Designing a helical minibinder against a Leptospiraceae Hpt domain

A binder for this site on the Hpt domain-containing protein from a Leptospiraceae bacterium had to handle mixed chemistry. Acidic side chains lay beside leucines, tyrosines and small polar residues, so covering the nonpolar surface also meant accommodating groups that would otherwise face water. All structures and binding outcomes here came from computational prediction, and none was measured in an experiment.

Target sequence: MADRITVEIDQELEDLIPTYLGNVRKNIEKVREHMTASDFESIRFLGHNMKGSGGGYGFDFISVVGKDIENAARASDPEQIKASIAALEDYLARIDIHFV

Starting binder sequence: MERTIRRVFNYFAKVADKLLPPGTAKDLKAAVEEAKQAFLAGEINQETGDKFIRDVANILKNHKEPEDLAEAITDGMGPIVSNLIQLLNEEANQ

Computed backbone of the complex, before any changes:
């Protein structure tokens, strides 16, 4: 049985959630593309943006992973970036959003 | 489109009331209302969003709110405004 992660989001933000999560998924793919090019500065930028944006919606873990990606990119550490991306994908697959 | 605009700006007003002293919250809610009316009038673009975030930041600074709180508020609102603009422009093109 897969464990679900309950996330409480203000109901006034409901209409934006598909757009935001869609953009997070696009950022995951962009990170992968930049990894093949070893473009760690672009990865740092994407991590920075996710670090800044997750908490505003109520996705605190997205901000945590964004910070981890930013730090890993600053260190040019592809294994840490891969681990962070895997954690983010797992999170997105497991979240169960409750609008409050 | 109008429902989504009203809900998002209502959320910003709730954030103001929850996190800020009454005087600061009052000024912030006035900026929220101004930006809401601009969006409802069709001014759904990055310039309008940027002006709103600058107005919020200036209000928080003028009231001498703690820097960490002011940053948390603007960092929270900015991406939401950007996603609102993205969503509304995508809907307008359908």
């Amino acid at each position: 049985m897969a464990d679900r992660i309950t996330v409480e989001i203000d109901q006034e933000l409901e209409d934006l959630i598909p757009t935001y999560l869609g953009n997070v998924r696009k950022n995951i793919e962009k990170v992968r593309e930049h990894m093949t090019a070893s473009d760690f500065e672009s990865i740092r930028f994407l991590g920075h943006n996710m670090k800044g944006s997750g908490g505003g919606y109520g996705f605190d873990f997205i901000s945590v992973v964004g910070k981890d990606i930013e730090n890993a990119a600053r260190a040019s550490d592809p294994e840490q970036i891969k681990a962070s991306i895997a954690a983010l994908e797992d999170y997105l697959a497991r979240i169960d959003i409750h609008f409050v | 489109m109008e429902r989504t605009i009203r809900r998002v700006f209502n959320y910003f007003a709730k954030v103001a009331d929850k996190l800020l002293p009454p005087g600061t919250a009052k000024d912030l809610k006035a900026a929220v209302e101004e930006a809401k009316q601009a969006f409802l009038a069709g001014e759904i673009n990055q310039e309008t969003g940027d002006k709103f975030i600058r107005d919020v930041a200036n209000i928080l600074k003028n009231h001498k709110e703690p820097e960490d709180l002011a940053e948390a508020i603007t960092d929270g609102m900015g991406p939401i405004v950007s996603n609102l603009i993205q969503l509304l422009n995508e809907e307008a093109n359908q």

The 94-residue binder met the target through helices 1 and 4. On helix 1, Arg3, Arg7 and Lys14 formed salt bridges along the target's acidic stretch from Asp10 to Asp15. The binder's Val8, Leu84 and Leu87 gathered around target Leu16, while its Asn83 and Gln86 hydrogen-bonded to target Tyr57 and Asn23, respectively. Each step mutated the best design so far and was compared with it.

The first step changed valine 32 to isoleucine, which left predicted binding about the same. Neither side chain at this helix 2 position kept in contact with the target, so the added methyl group had nothing there to engage. The starting design was retained.

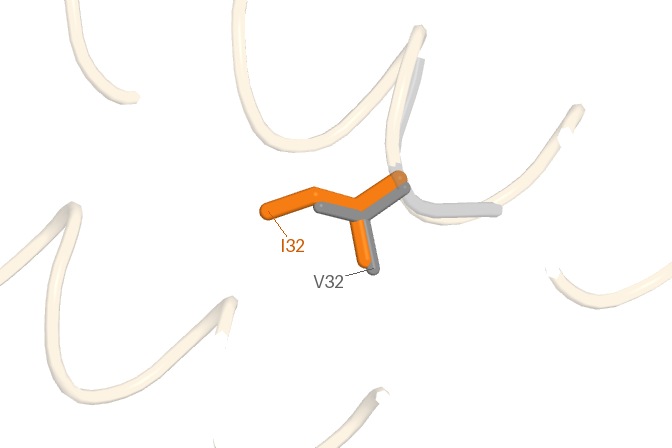
Binder valine 32 to isoleucine, with no target residue near enough to draw; close-ups show the old side chain in gray, the new one in orange and target residues in blue. These views use one predicted model apiece and draw its polar contacts as dashes; the text follows the consensus of the predictions, so the two can differ.

Changing asparagine 83 to aspartate, on helix 4, was predicted to strengthen binding. The asparagine had rested against target Thr19 and hydrogen-bonded to Tyr57. Aspartate kept those contacts, added a hydrogen bond to target Asn23 and touched Tyr20. A carboxylate is a strong hydrogen-bond acceptor and probably suited the neighboring amide and hydroxyl donors. Elsewhere, binder Ile80 reached target Gly56, and binder Asn10 lost its hydrogen bond to target Glu12. The Asp83 variant became the best design so far.

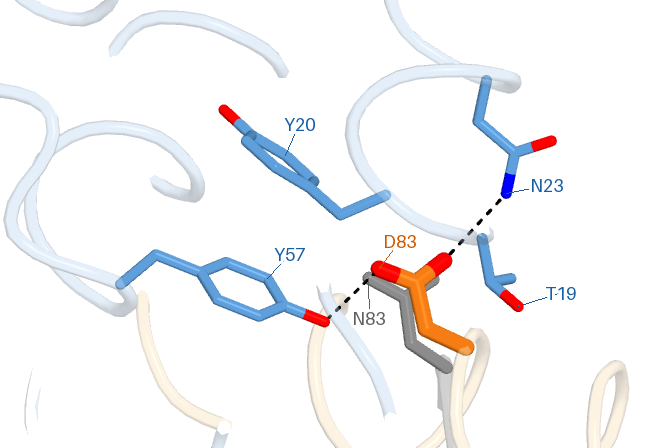
Binder asparagine 83 to aspartate, with target Thr19, Tyr20, Asn23 and Tyr57.

Arginine 7 to leucine, together with leucine 87 to isoleucine, came out about level in the prediction. Leu7 still touched target Glu12 but gave up the arginine's salt bridges to Glu12 and Asp15 and its hydrogen bond to the Gln11 backbone. Ile87 stayed on target Leu16 and traded Asp15 for Thr19. A new salt bridge from binder Lys14 to target Glu12 may have offset the losses. Neither mutation was kept.

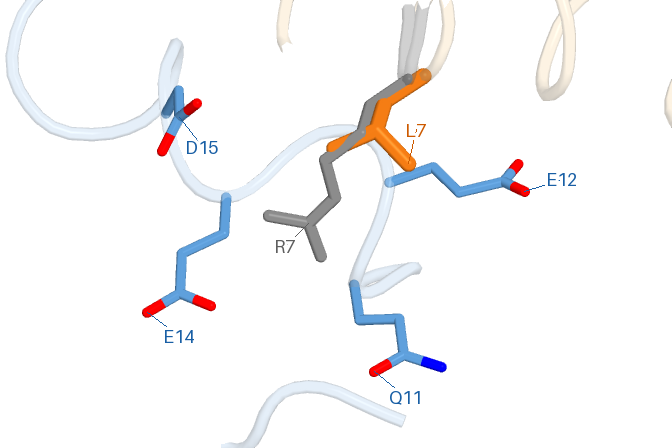
Binder arginine 7 to leucine, with target Gln11, Glu12, Glu14 and Asp15.

The next step combined aspartate 83 to threonine with leucine 84 to isoleucine and was predicted to weaken binding greatly. Thr83 held the hydrogen bond to target Tyr57 and reached Leu16, but lost the bond to Asn23. Ile84 touched target Leu16 as the leucine had. Both new residues branch at the beta carbon, which helices tend to disfavor, but their effects could not be separated. The pair was dropped.

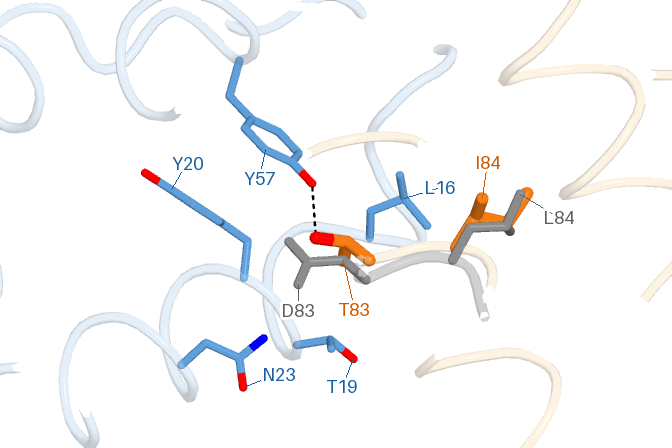
Binder aspartate 83 to threonine and leucine 84 to isoleucine, with target Leu16, Thr19, Tyr20, Asn23 and Tyr57.

With aspartate 83 to glutamate, predicted binding hardly changed. The longer side chain preserved the hydrogen bonds to target Asn23 and Tyr57 and also lay against Tyr57. The carboxylate therefore seemed to matter more than its exact reach. Asp83 stayed.

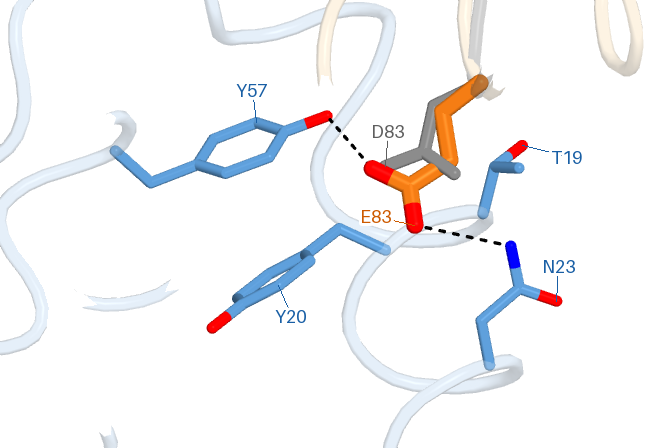
Binder aspartate 83 to glutamate, with target Thr19, Tyr20, Asn23 and Tyr57.

Proline 79 to asparagine, on helix 4, also made little difference to predicted binding. Asparagine kept the proline's contact with target Ser53 and added a hydrogen bond to the Gly52 backbone, while binder Arg7 lost its salt bridge to target Asp15. The new bond may simply have replaced one to water. Pro79 was retained.

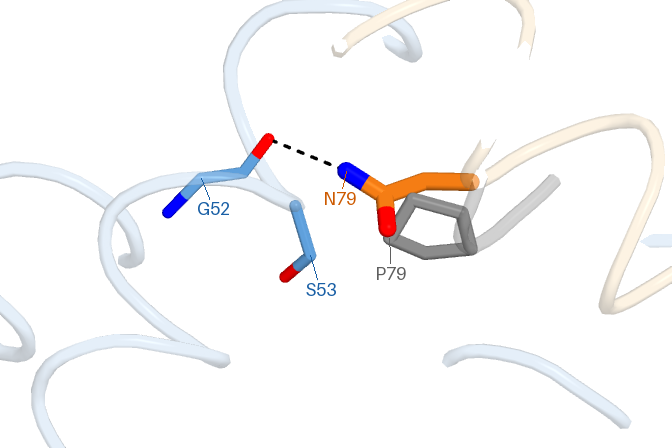
Binder proline 79 to asparagine, with target Gly52 and Ser53.

Glutamate 71 to lysine came out far behind in the prediction. This helix 4 glutamate had only grazed target His48, and the lysine made no lasting contact. Binder Arg3 and Thr4 also lost contacts with target Asp15. The charge reversal may have been unfavorable near the histidine or within the binder, but the contacts did little to explain so large an effect. It was discarded.

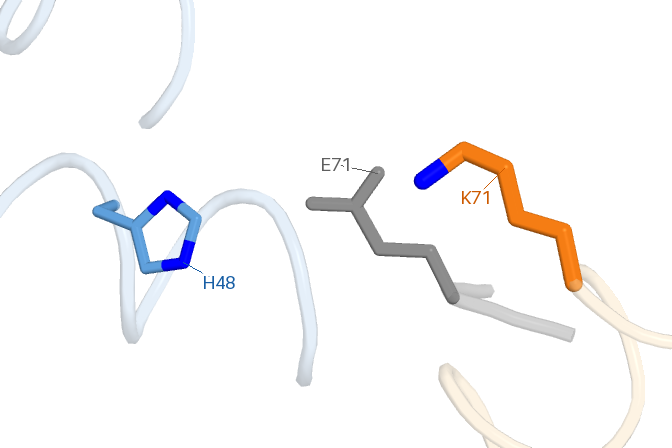
Binder glutamate 71 to lysine, with target His48.

Changing tyrosine 11 to leucine, on helix 1, left the prediction essentially unchanged. Leucine still covered target Asp10 and Leu13 and also touched Glu12, but could not make the tyrosine's hydrogen bond to the Gly56 backbone. Nonpolar bulk appeared to be the main contribution here. Tyr11 remained.

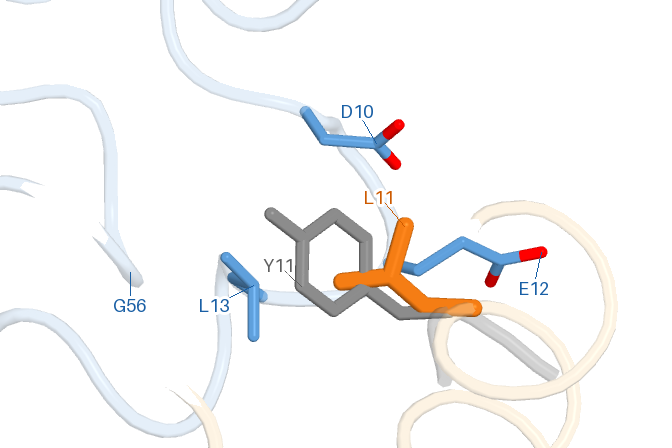
Binder tyrosine 11 to leucine, with target Asp10, Glu12, Leu13 and Gly56.

Aspartate 83 to arginine was predicted to weaken binding sharply. Arginine lay against target Thr19, Tyr20, Asn23 and Tyr57 without forming the aspartate's hydrogen bonds, and binder Tyr11 and Ile80 lost contact with target Gly56. A bulky, positive donor probably fitted poorly among groups that had been donating to a carboxylate. The mutation was dropped.

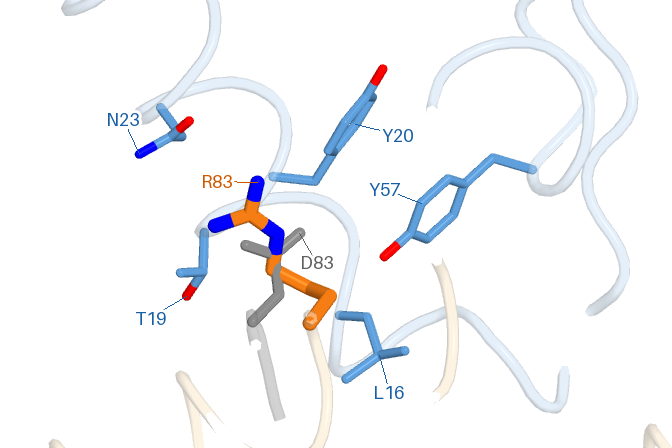
Binder aspartate 83 to arginine, with target Leu16, Thr19, Tyr20, Asn23 and Tyr57.

Pairing tyrosine 11 to glutamine with leucine 84 to valine put the design far behind in the prediction. The binder could no longer be placed reliably, so its new contacts were unknown. Both mutations removed nonpolar surface, one beside target Leu13 and the other beside Leu16, and either could have been responsible. Neither was kept.

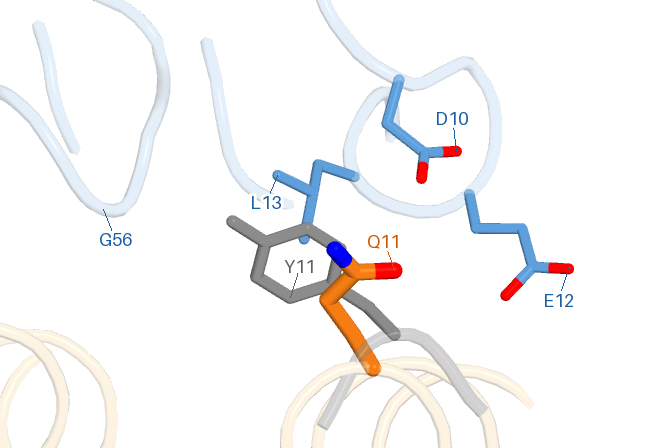
Binder tyrosine 11 to glutamine, with target Asp10, Glu12, Leu13 and Gly56.

Arginine 3 to glutamine and arginine 7 to isoleucine, made together, had no clear effect on predicted binding. Gln3 lost the salt bridge to target Asp15, and Ile7 kept only a nonpolar contact with Glu12. Binder Lys14 switched its salt bridge from target Asp10 to Glu12. The arginines' ion pairs seemed dispensable, perhaps because water competes well for surface charges. The best design so far stood.

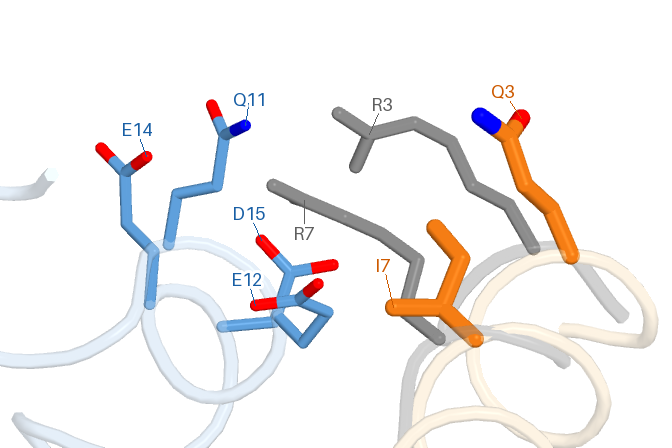
Binder arginine 7 to isoleucine and arginine 3 to glutamine, with target Gln11, Glu12, Glu14 and Asp15.

For leucine 87 to serine, the prediction was much weaker binding. The leucine had lain against target Asp15 and Leu16, whereas the serine variant had no dependable modelled position on the target. Since isoleucine had been tolerated in an earlier pair, the small polar serine probably failed to supply the hydrophobic cover that Leu16 needed. Leu87 stayed.

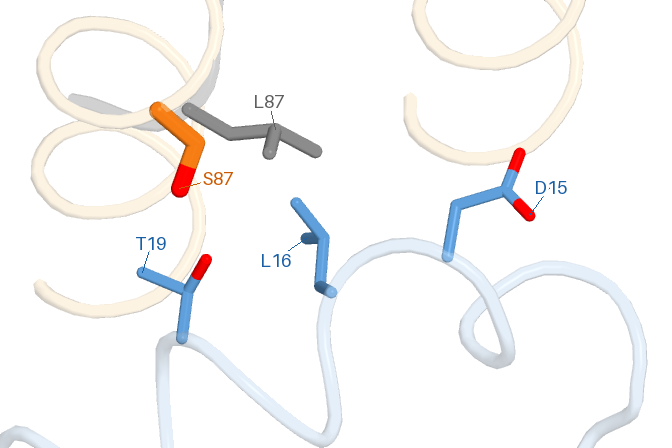
Binder leucine 87 to serine, overlaid on the earlier design's pose, with target Asp15, Leu16 and Thr19.

Arginine 7 to histidine with proline 79 to glutamate was predicted to weaken binding. His7 hydrogen-bonded to target Glu12 in place of the arginine's salt bridges. Glu79 extended beyond target Ser53 to Tyr20 and Tyr57 and hydrogen-bonded to the Gly54 backbone. Partly burying its charge near binder Asp83 may have cost more than these contacts returned, although neither mutation was tested alone. Both were dropped.

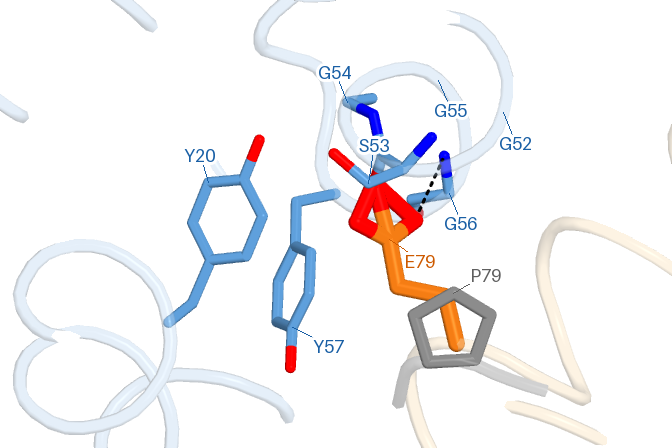
Binder proline 79 to glutamate, with target Tyr20 and the stretch from Gly52 to Tyr57.

Leucine 84 to glutamate, by itself, fell far behind in the prediction. The leucine had sat against target Leu16, and with glutamate the arrangement of the complex became uncertain. A carboxylate facing a leucine would lose water without gaining a polar partner, which likely explained the result. It was not kept.

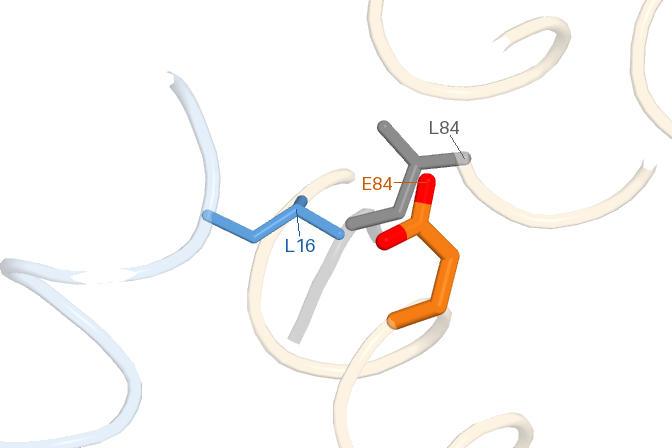
Binder leucine 84 to glutamate, with target Leu16.

Glutamate 71 to lysine returned alongside leucine 84 to phenylalanine, and the pair was predicted to weaken binding severely. No trustworthy binding geometry emerged. The aromatic ring may have crowded target Leu16, but Lys71 had already caused a large predicted loss alone, so phenylalanine could not be judged. The pair was discarded.

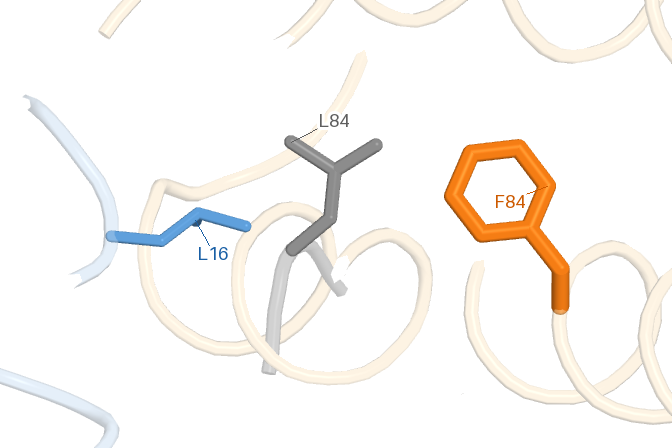
Binder leucine 84 to phenylalanine, overlaid on the earlier design's pose, with target Leu16.

Serine 82 to aspartate, combined with glutamate 91 to leucine, came out ahead in the prediction. Neither helix 4 position held a contact with the target before or after. Binder Arg7 lost its salt bridge to target Asp15, and binder Ile80 its contact with target Leu13, so the contacts did not explain the gain. An effect on the binder's own helix was possible, but neither mutation could be singled out. Both joined Asp83 in the new best design so far.

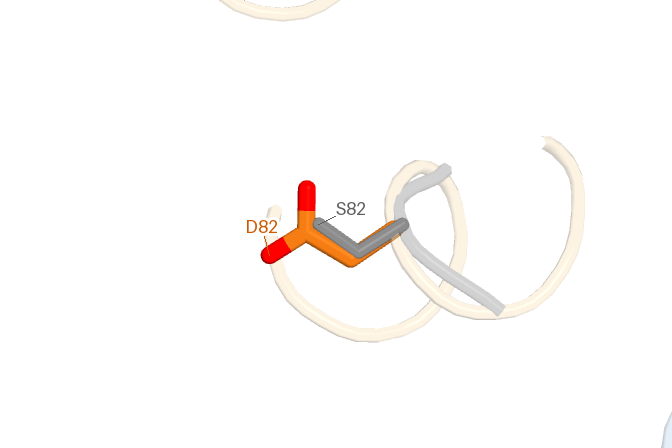
Binder serine 82 to aspartate, with no target residue near enough to draw.

Arginine 3 to lysine left predicted binding much as it was. Lysine preserved the positive charge but did not maintain the salt bridge to target Asp15, again suggesting that this ion pair contributed little. Arg3 was retained.

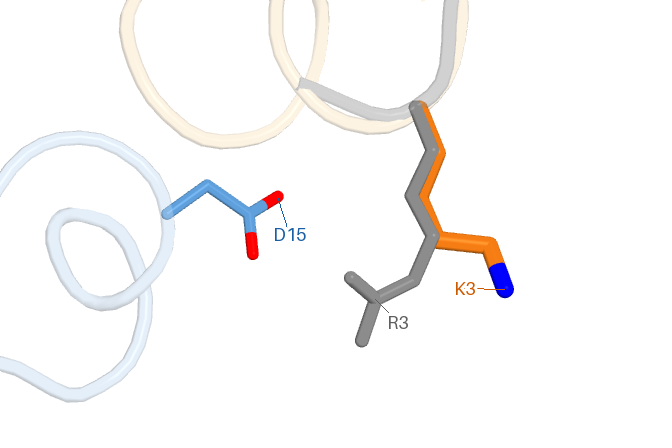
Binder arginine 3 to lysine, with target Asp15.

Glutamate 71 to proline with aspartate 75 to phenylalanine was predicted to weaken binding substantially. Asp75, on helix 4, had hydrogen-bonded to target His48, whereas Phe75 only brushed Gly52, and Pro71 lost the glutamate's faint contact with His48. The pair removed acidic groups near the histidine and placed a proline in a helix, and either could have mattered. Neither mutation was carried forward.

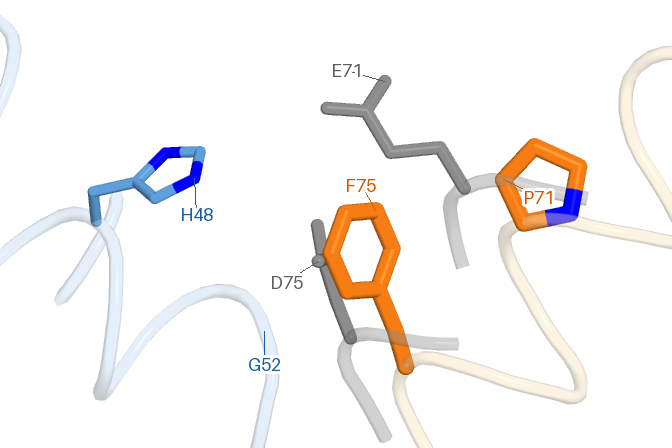
Binder aspartate 75 to phenylalanine and glutamate 71 to proline, with target His48 and Gly52.

The best design overall carried serine 82 to aspartate, asparagine 83 to aspartate and glutamate 91 to leucine. It came out far ahead of the start in the prediction, with a confidently modelled interface.

Final binder sequence: MERTIRRVFNYFAKVADKLLPPGTAKDLKAAVEEAKQAFLAGEINQETGDKFIRDVANILKNHKEPEDLAEAITDGMGPIVDDLIQLLNELANQ

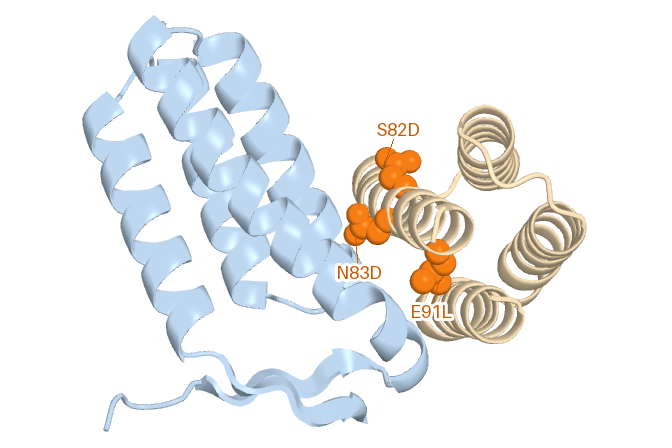
The final complex, with the target in pale blue, the binder in pale orange and the side chains that differ from the start as orange spheres.

For this target, the predictions favored a hydrophobic center with a well-matched polar group beside it. Target Leu16 was best covered by aliphatic side chains, with leucine at binder position 84 and leucine or possibly isoleucine at 87. Position 83 favored aspartate or glutamate, accepting hydrogen bonds from target Asn23 and Tyr57. Tyrosine or leucine served at position 11 against target Leu13. The predictions also supported keeping Glu71 and Asp75 near target His48, and Asp82 and Leu91 as a pair, although the reasons were less clear.

The binder's salt bridges from positions 3 and 7 proved replaceable in the predictions, and an extra hydrogen bond from position 79 brought no advantage. The clearest things to avoid were a positive charge at 71 or 83, an acid at 84 and a small polar residue at 87. Every design that replaced Leu84 was predicted to bind far more weakly, though only glutamate was tested alone.